# Point mutations in a 67-residue minibinder against a DUF3833 family protein

The target is a DUF3833 family protein from Neptunomonas, and the sequence shown may be a single domain of it.

Target sequence: MYLCNRVGGQVSDSSFCQPTLNIFEYFRGKTQAAGLFEDRFGRIQRSFVVSVDGTVDEGNLTLDEHFIFDDGKKEHRIWRIQNRAGSYIGFADDIPSQARGKAEGNRFSWRYQMALRAGGIPIKFAFDDKMVLFSGGVMVSRARITKWGLHVGTVTIVFTKED

Starting binder sequence: MSEDIKIFKKILEIMNEPDTPEELEKMIELMAELSDEELEKFIKILKDFNPDFGDEIEERVEKKREK

Predicted starting complex, target first:
Amino acid sequence: MYLCNRVGGQVSDSSFCQPTLNIFEYFRGKTQAAGLFEDRFGRIQRSFVVSVDGTVDEGNLTLDEHFIFDDGKKEHRIWRIQNRAGSYIGFADDIPSQARGKAEGNRFSWRYQMALRAGGIPIKFAFDDKMVLFSGGVMVSRARITKWGLHVGTVTIVFTKED
Amino acid sequence: MSEDIKIFKKILEIMNEPDTPEELEKMIELMAELSDEELEKFIKILKDFNPDFGDEIEERVEKKREK
């Protein structure tokens, strides 16, 4: 276990030295993830894997996400994310309003509403997504999903870098 | 335009707004005004999507209609 080294102002390998999370740098290239959805009673209802291909071009981060769920269904989402002086703004086709986020140390917060179809009706659910980066390139995200203030469920995803 | 159609349009508008606890009460009141047939259909859609959420909404609507 390494301790944070303050000599010379450099951060070294330590369990007490948490890496800074820059989602532009973290997601650059290929990222793999596995996740699960829990209902409001904590029962695991779905699990999935995600392949993320991230590119950075002129201050824009594009995340090309490919989901495979445990029932064999596939889903595709493209995020386009901008950093405006520490305030992050994001867009995706199934996000009817812009997502908003901020970074703080090894953490990133991301809020958005996603339209999901239930019986052919688009229903917006609020997502409050919090991410934490650990040493070794492991990032854990947990999103709380609500509708009308009621807890619908929680999504937990663990990301790892391929590079 | 039937009353169910007018109520359903308001419901869809609220479903596409940012979520707050205050909007929940508006939704429950609107759903409680639907005919039995349309309410049953809408509740089934919610339950098919998320059974526990659908059950809670159904319970709240039934309680509202008892008044």

Every structure and every effect described here is computed: the complexes are predicted, and each change is judged on its modelled binding interface, not measured in a laboratory.

1. The first candidate carries asparagine 16 to threonine, in helix 1 of the binder. The parent sequence has no reliable predicted pose at this stage, so the contacts of Asn16 cannot be read. Against the target, asparagine 16 to threonine makes for a binder predicted to be essentially unchanged. Thr16 has no dependable pose either, so the models offer no structural reason. The parent sequence stays as it was.

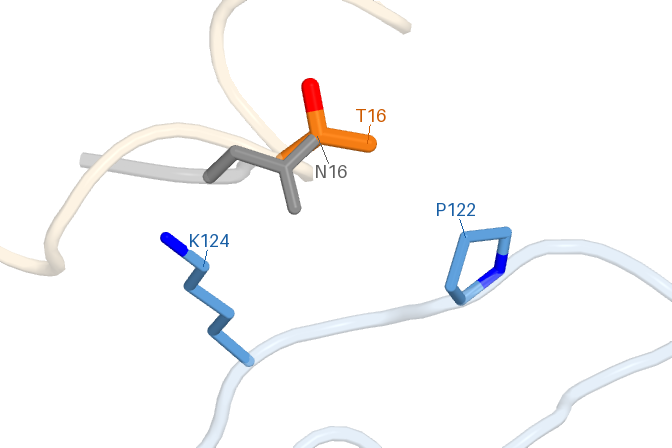
Asparagine 16 to threonine, with the old side chain in gray, the new one in orange and target residues Pro122 and Lys124 in blue. These views use one predicted model apiece and draw its polar contacts as dashes; the text follows the consensus of the predictions, so the two can differ.

2. The next candidate carries glutamate 17 to serine, in the loop after helix 1. It swaps a negatively charged side chain for a small, neutral, polar one. The contacts of Glu17 are again unknown, for want of a trustworthy pose. Affinity flag for glutamate 17 to serine: predicted flat. The pose of Ser17 is no clearer, so the contacts cannot say why. The mutation is not kept.

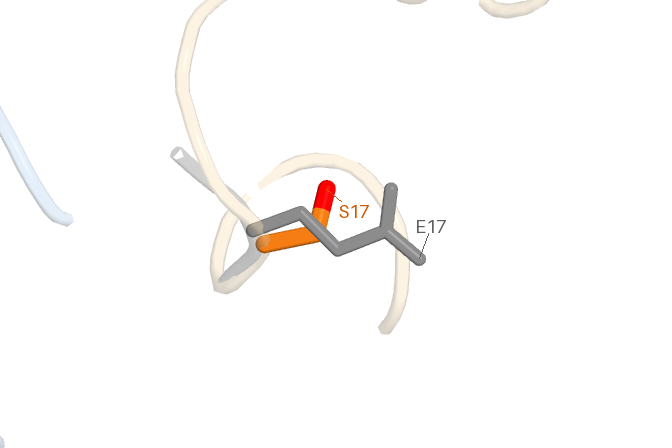
Glutamate 17 to serine, with no target residue close enough to be drawn.

3. This candidate carries methionine 27 to lysine, in helix 2. A flexible, nonpolar side chain gives way to a long one with a positive charge. What Met27 touched is unknown, since the parent still lacks a settled pose. If this binder is edited by methionine 27 to lysine, it is predicted to bind the target more strongly. A usable pose now appears, with Lys27 lying against the target's Trp148, a loop residue. The long lysine chain can plausibly cover an aromatic ring while its charge stays near water. The mutation is carried forward into the parent sequence.

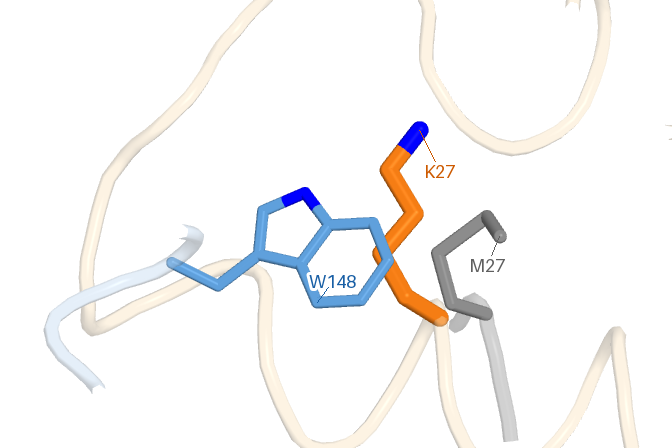
Methionine 27 to lysine, beside the target's Trp148.

4. The mutation here is aspartate 19 to glutamine, in the loop between helices 1 and 2. In the parent, Asp19 sits against the target's Lys147 and Trp148, forms a salt bridge with Lys147, and hydrogen-bonds through its side chain to the backbone of Trp148. Note on aspartate 19 to glutamine: predicted binding goes down, and by a wide margin. The reliable pose is lost. Glutamine is polar but uncharged, so it cannot replace the salt bridge, which probably contributes to the drop. The parent keeps Asp19.

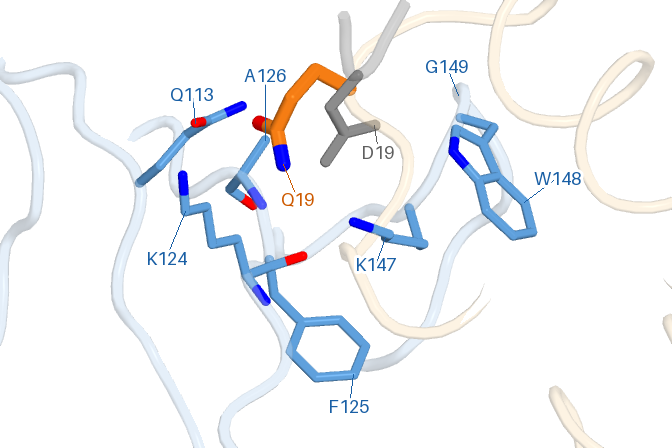
Aspartate 19 to glutamine, laid onto the parent's pose, near target residues Gln113, Lys147 and Trp148.

5. This candidate carries phenylalanine 8 to isoleucine, in helix 1. Phe8 rests on the target's Ile121, a strand residue. Against the target, phenylalanine 8 to isoleucine makes for a binder modelled as no better and no worse. Ile8 makes the same contact. One nonpolar side chain replaces another, which probably explains the small effect. The parent keeps Phe8.

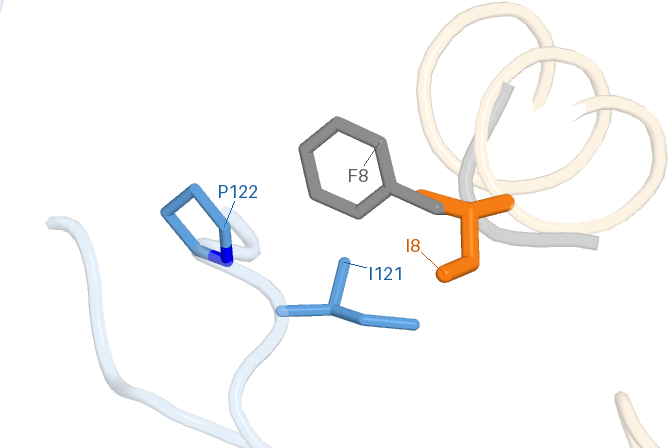
Phenylalanine 8 to isoleucine, near target residues Ile121 and Pro122.

6. The same position is tested again, now with phenylalanine 8 to tyrosine, which keeps the ring and adds a hydroxyl group. The parent contact is still the one between Phe8 and the target's Ile121. Affinity flag for phenylalanine 8 to tyrosine: flat, as computed. Tyr8 also stays against Ile121, and no new hydrogen bond appears. The added hydroxyl seems to bring neither gain nor harm. Phe8 remains.

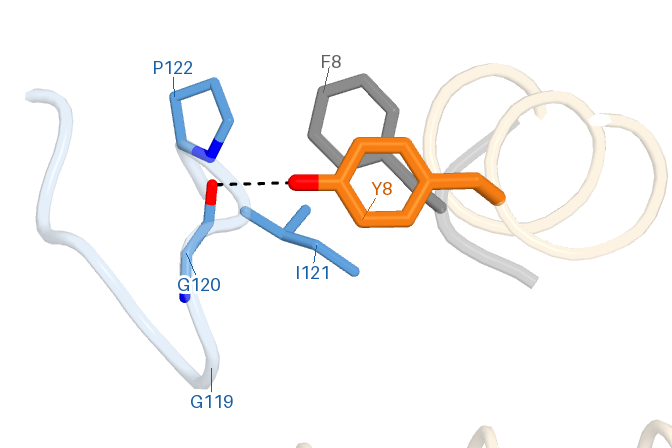
Phenylalanine 8 to tyrosine, near target residues Gly119, Gly120, Ile121 and Pro122.

7. In helix 4, arginine 60 to asparagine replaces a long, positively charged side chain with a short, neutral one. Arg60 makes only slight contact with the target's Leu150. If this binder is edited by arginine 60 to asparagine, it is expected to bind the target less strongly. The variant has no dependable pose. So slight a contact does not explain the loss, and the cause stays open. Arg60 is retained.

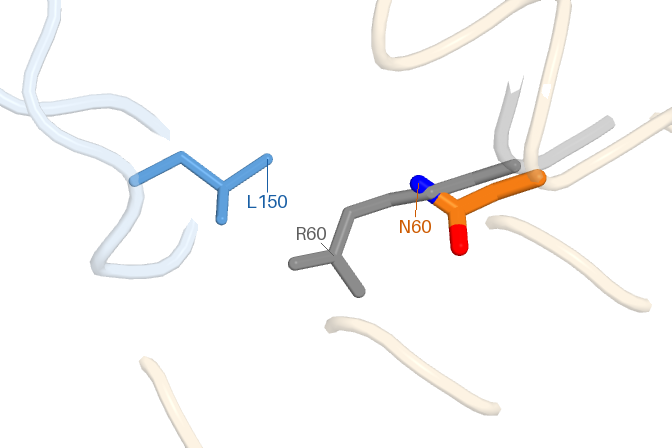
Arginine 60 to asparagine, near the target's Leu150.

8. In helix 3, leucine 46 to isoleucine exchanges two nonpolar side chains of equal size but different branching. Leu46 only grazes the target's Ile123. Note on leucine 46 to isoleucine: predicted binding stays put. Ile46 holds no steady contact with the target. Little was at stake in the original contact, which fits the flat result. The parent sequence is unchanged.

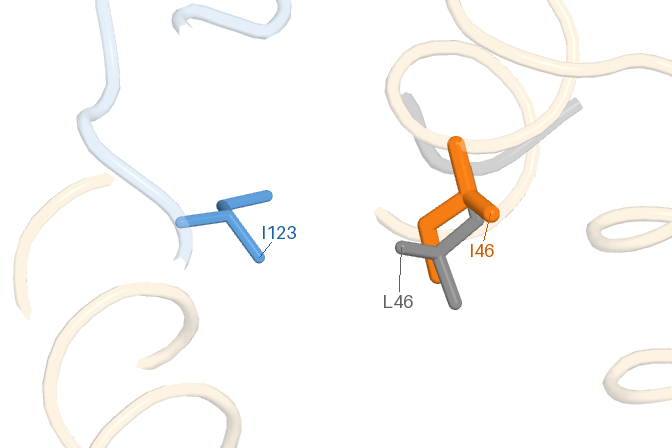
Leucine 46 to isoleucine, near the target's Ile123.

9. Phenylalanine 53 to histidine alters helix 4. Phe53 lies against three target strand residues, Lys147, Leu150 and Val152. Against the target, phenylalanine 53 to histidine makes for a far worse binder, according to the prediction. No reliable pose survives. Histidine keeps an aromatic ring, but a smaller and more polar one, likely a poor substitute beside Leu150 and Val152. Phe53 stays.

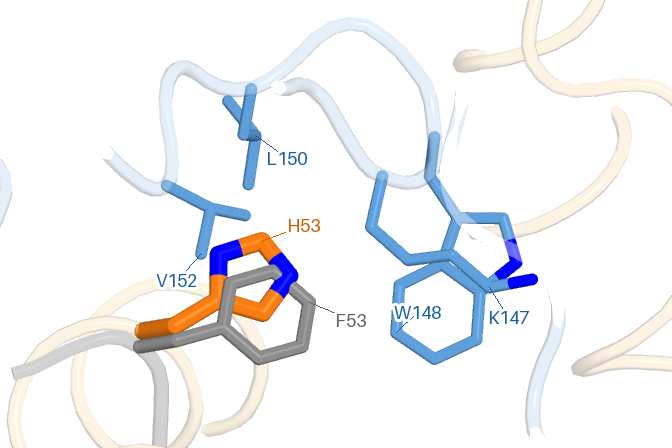
Phenylalanine 53 to histidine, near target residues Lys147, Trp148, Leu150 and Val152.

10. Methionine 15 to glutamine is in helix 1. Met15 packs against the target's Ile123, Lys147 and Trp148. Affinity flag for methionine 15 to glutamine: predicted flat. Gln15 stays on Ile123, and its side chain hydrogen-bonds to Lys147 and to the backbone of Pro122 and Lys124, but its contact with Trp148 is gone. Elsewhere, Asn16 gains a hydrogen bond to Lys124, Ile45 reaches Ile123, Asn50 reaches Val152, and Asp52 leaves Arg40. The new polar contacts may simply offset the lost nonpolar one. Met15 is kept.

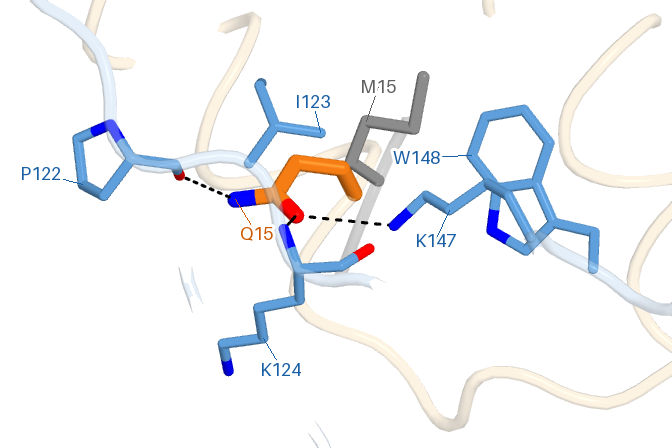
Methionine 15 to glutamine, near target residues Pro122, Ile123, Lys124, Lys147 and Trp148.

11. Aspartate 52 to serine, in helix 4, removes a negative charge. Asp52 forms a salt bridge with the target's Arg43 and packs against Asp39, Arg40 and Phe41. It also places its charge close to the like charge of Asp39. If this binder is edited by aspartate 52 to serine, it is predicted to bind the target far more strongly. Ser52 keeps only the contact with Phe41. Relief from the repulsion at Asp39 probably outweighs the lost salt bridge. The mutation joins lysine 27 in the parent sequence.

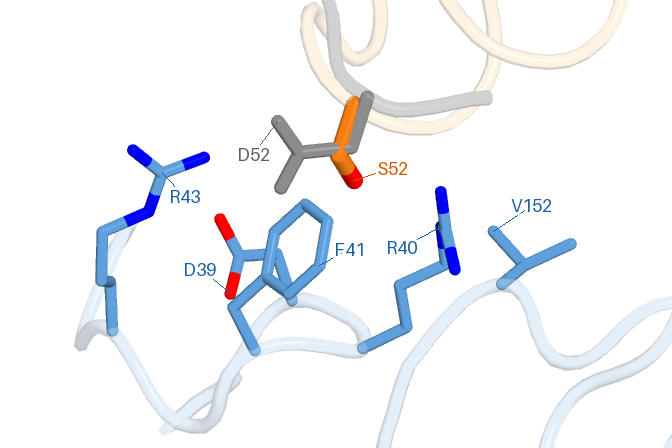
Aspartate 52 to serine, near target residues Asp39, Arg40, Phe41 and Arg43.

12. In the loop between helices 1 and 2, threonine 20 to valine trades a hydroxyl group for a methyl group at nearly equal size. Thr20 has a marginal contact with the target's Trp148. Note on threonine 20 to valine: binding is predicted to stay put. Val20 has the same marginal contact. Around it, Pro21 moves onto Trp148 while Ile57 comes off it, an exchange that may roughly balance. Thr20 remains.

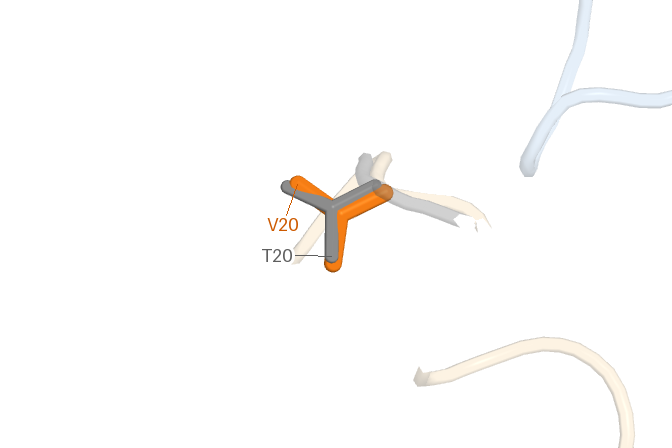
Threonine 20 to valine, with no target residue close enough to be drawn.

13. Phenylalanine 49 to isoleucine is in helix 3. Phe49 covers the target's Leu116, Arg117, Ala118 and Phe125, all on strands. Against the target, phenylalanine 49 to isoleucine makes for a worse binder in the computed ranking. Ile49 loses Arg117 and picks up Ile123. Nearby, Asn50 gains Val152 and Phe53 gains Phe125, while Ile45 loses Ala118. The number of contacts hardly explains the drop. The loss of the broad aromatic ring is a likely factor. Phe49 stays.

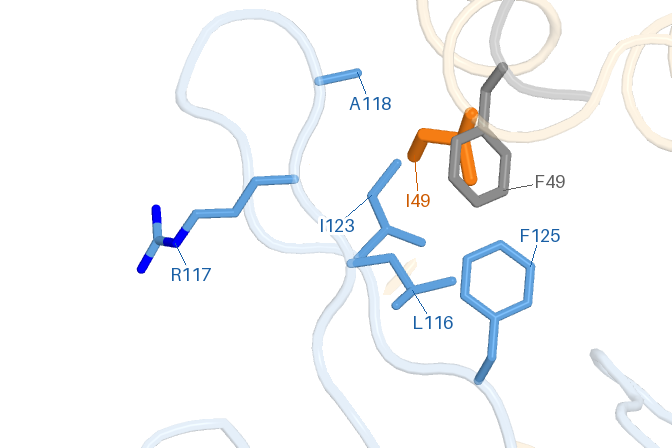
Phenylalanine 49 to isoleucine, near target residues Leu116, Arg117, Ala118, Ile123 and Phe125.

14. Asparagine 50 to histidine is in the loop between helices 3 and 4. Asn50 lightly touches the target's Phe37, Asp39 and Val152. Affinity flag for asparagine 50 to histidine: down, with a large predicted loss. Yet His50 packs more fully on all three residues and hydrogen-bonds through its side chain to the backbone of Val152. The contacts alone would suggest a gain, so they do not explain this result. Asn50 is retained.

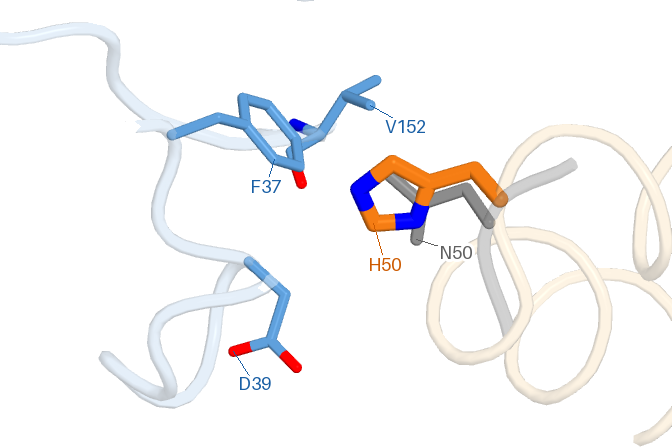
Asparagine 50 to histidine, near target residues Phe37, Asp39 and Val152.

15. Proline 18 to glycine changes the loop that follows helix 1. Pro18 makes a faint contact with the target's Trp148. If this binder is edited by proline 18 to glycine, it is predicted to bind the target more strongly. The backbone of Gly18 now hydrogen-bonds to Trp148. Neighboring Asn16 packs on Ile123, hydrogen-bonds through its side chain to the backbone of Pro122, and through its own backbone to Lys124. Glycine's small size and flexibility may let the loop settle closer. The mutation is carried forward, alongside lysine 27 and serine 52.

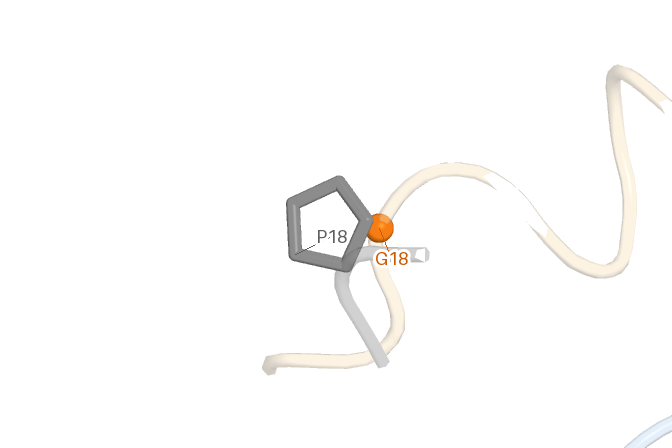
Proline 18 to glycine, with no target residue close enough to be drawn.

16. Position 53 in helix 4 returns with phenylalanine 53 to tryptophan, a larger aromatic side chain. Phe53 still packs on the target's Lys147, Leu150 and Val152. Note on phenylalanine 53 to tryptophan: predicted binding goes down. Trp53 keeps Lys147 and Val152, gains Phe125 and loses Leu150. The bulkier ring system probably suits this site less well. Phe53 stays in the parent sequence.

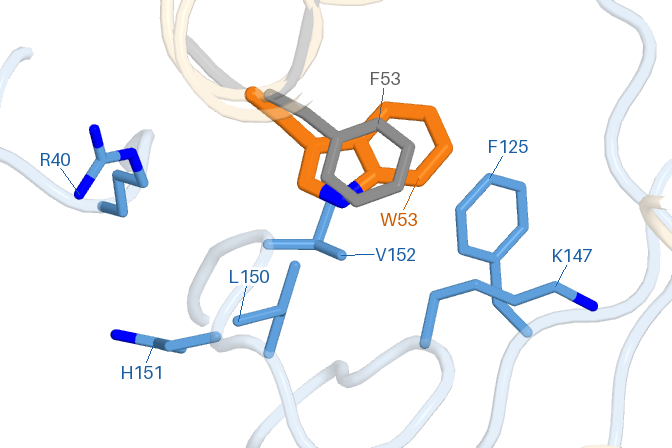
Phenylalanine 53 to tryptophan, near target residues Phe125, Lys147, Leu150 and Val152.

The best candidate overall therefore combines methionine 27 to lysine, aspartate 52 to serine and proline 18 to glycine. It is predicted to bind far more strongly than the starting sequence, with a confident modelled interface.

Best binder sequence: MSEDIKIFKKILEIMNEGDTPEELEKKIELMAELSDEELEKFIKILKDFNPSFGDEIEERVEKKREK

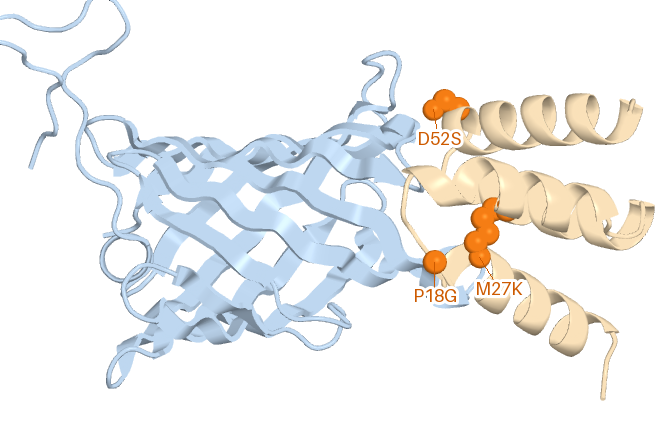
The whole complex, with the target in pale blue, the binder in pale orange and the side chains that differ from the start as orange spheres.

What does this target want from a binder? The predictions favor phenylalanine at binder positions 49 and 53, against the target's strands. Isoleucine is worse at 49, and both histidine and tryptophan are worse at 53, so ring size and polarity both seem to matter there. Position 8 needs only a side chain that can rest on Ile121: phenylalanine, isoleucine and tyrosine all serve.

Around the target's Trp148, the predictions favor lysine at 27 and glycine at 18. They also favor aspartate at 19 over glutamine, though its role is less settled: in the best model it hydrogen-bonds to Gln113 instead of pairing with Lys147.

Near Asp39, avoid a negative charge at position 52, where small, neutral serine does better. Keep asparagine at 50 and arginine at 60, though the contacts do not explain why their replacements fail. Positions 15, 20 and 46 tolerate the single changes tried. Positions 16 and 17 were tested only before a reliable pose existed, so their flat results say little about the final interface.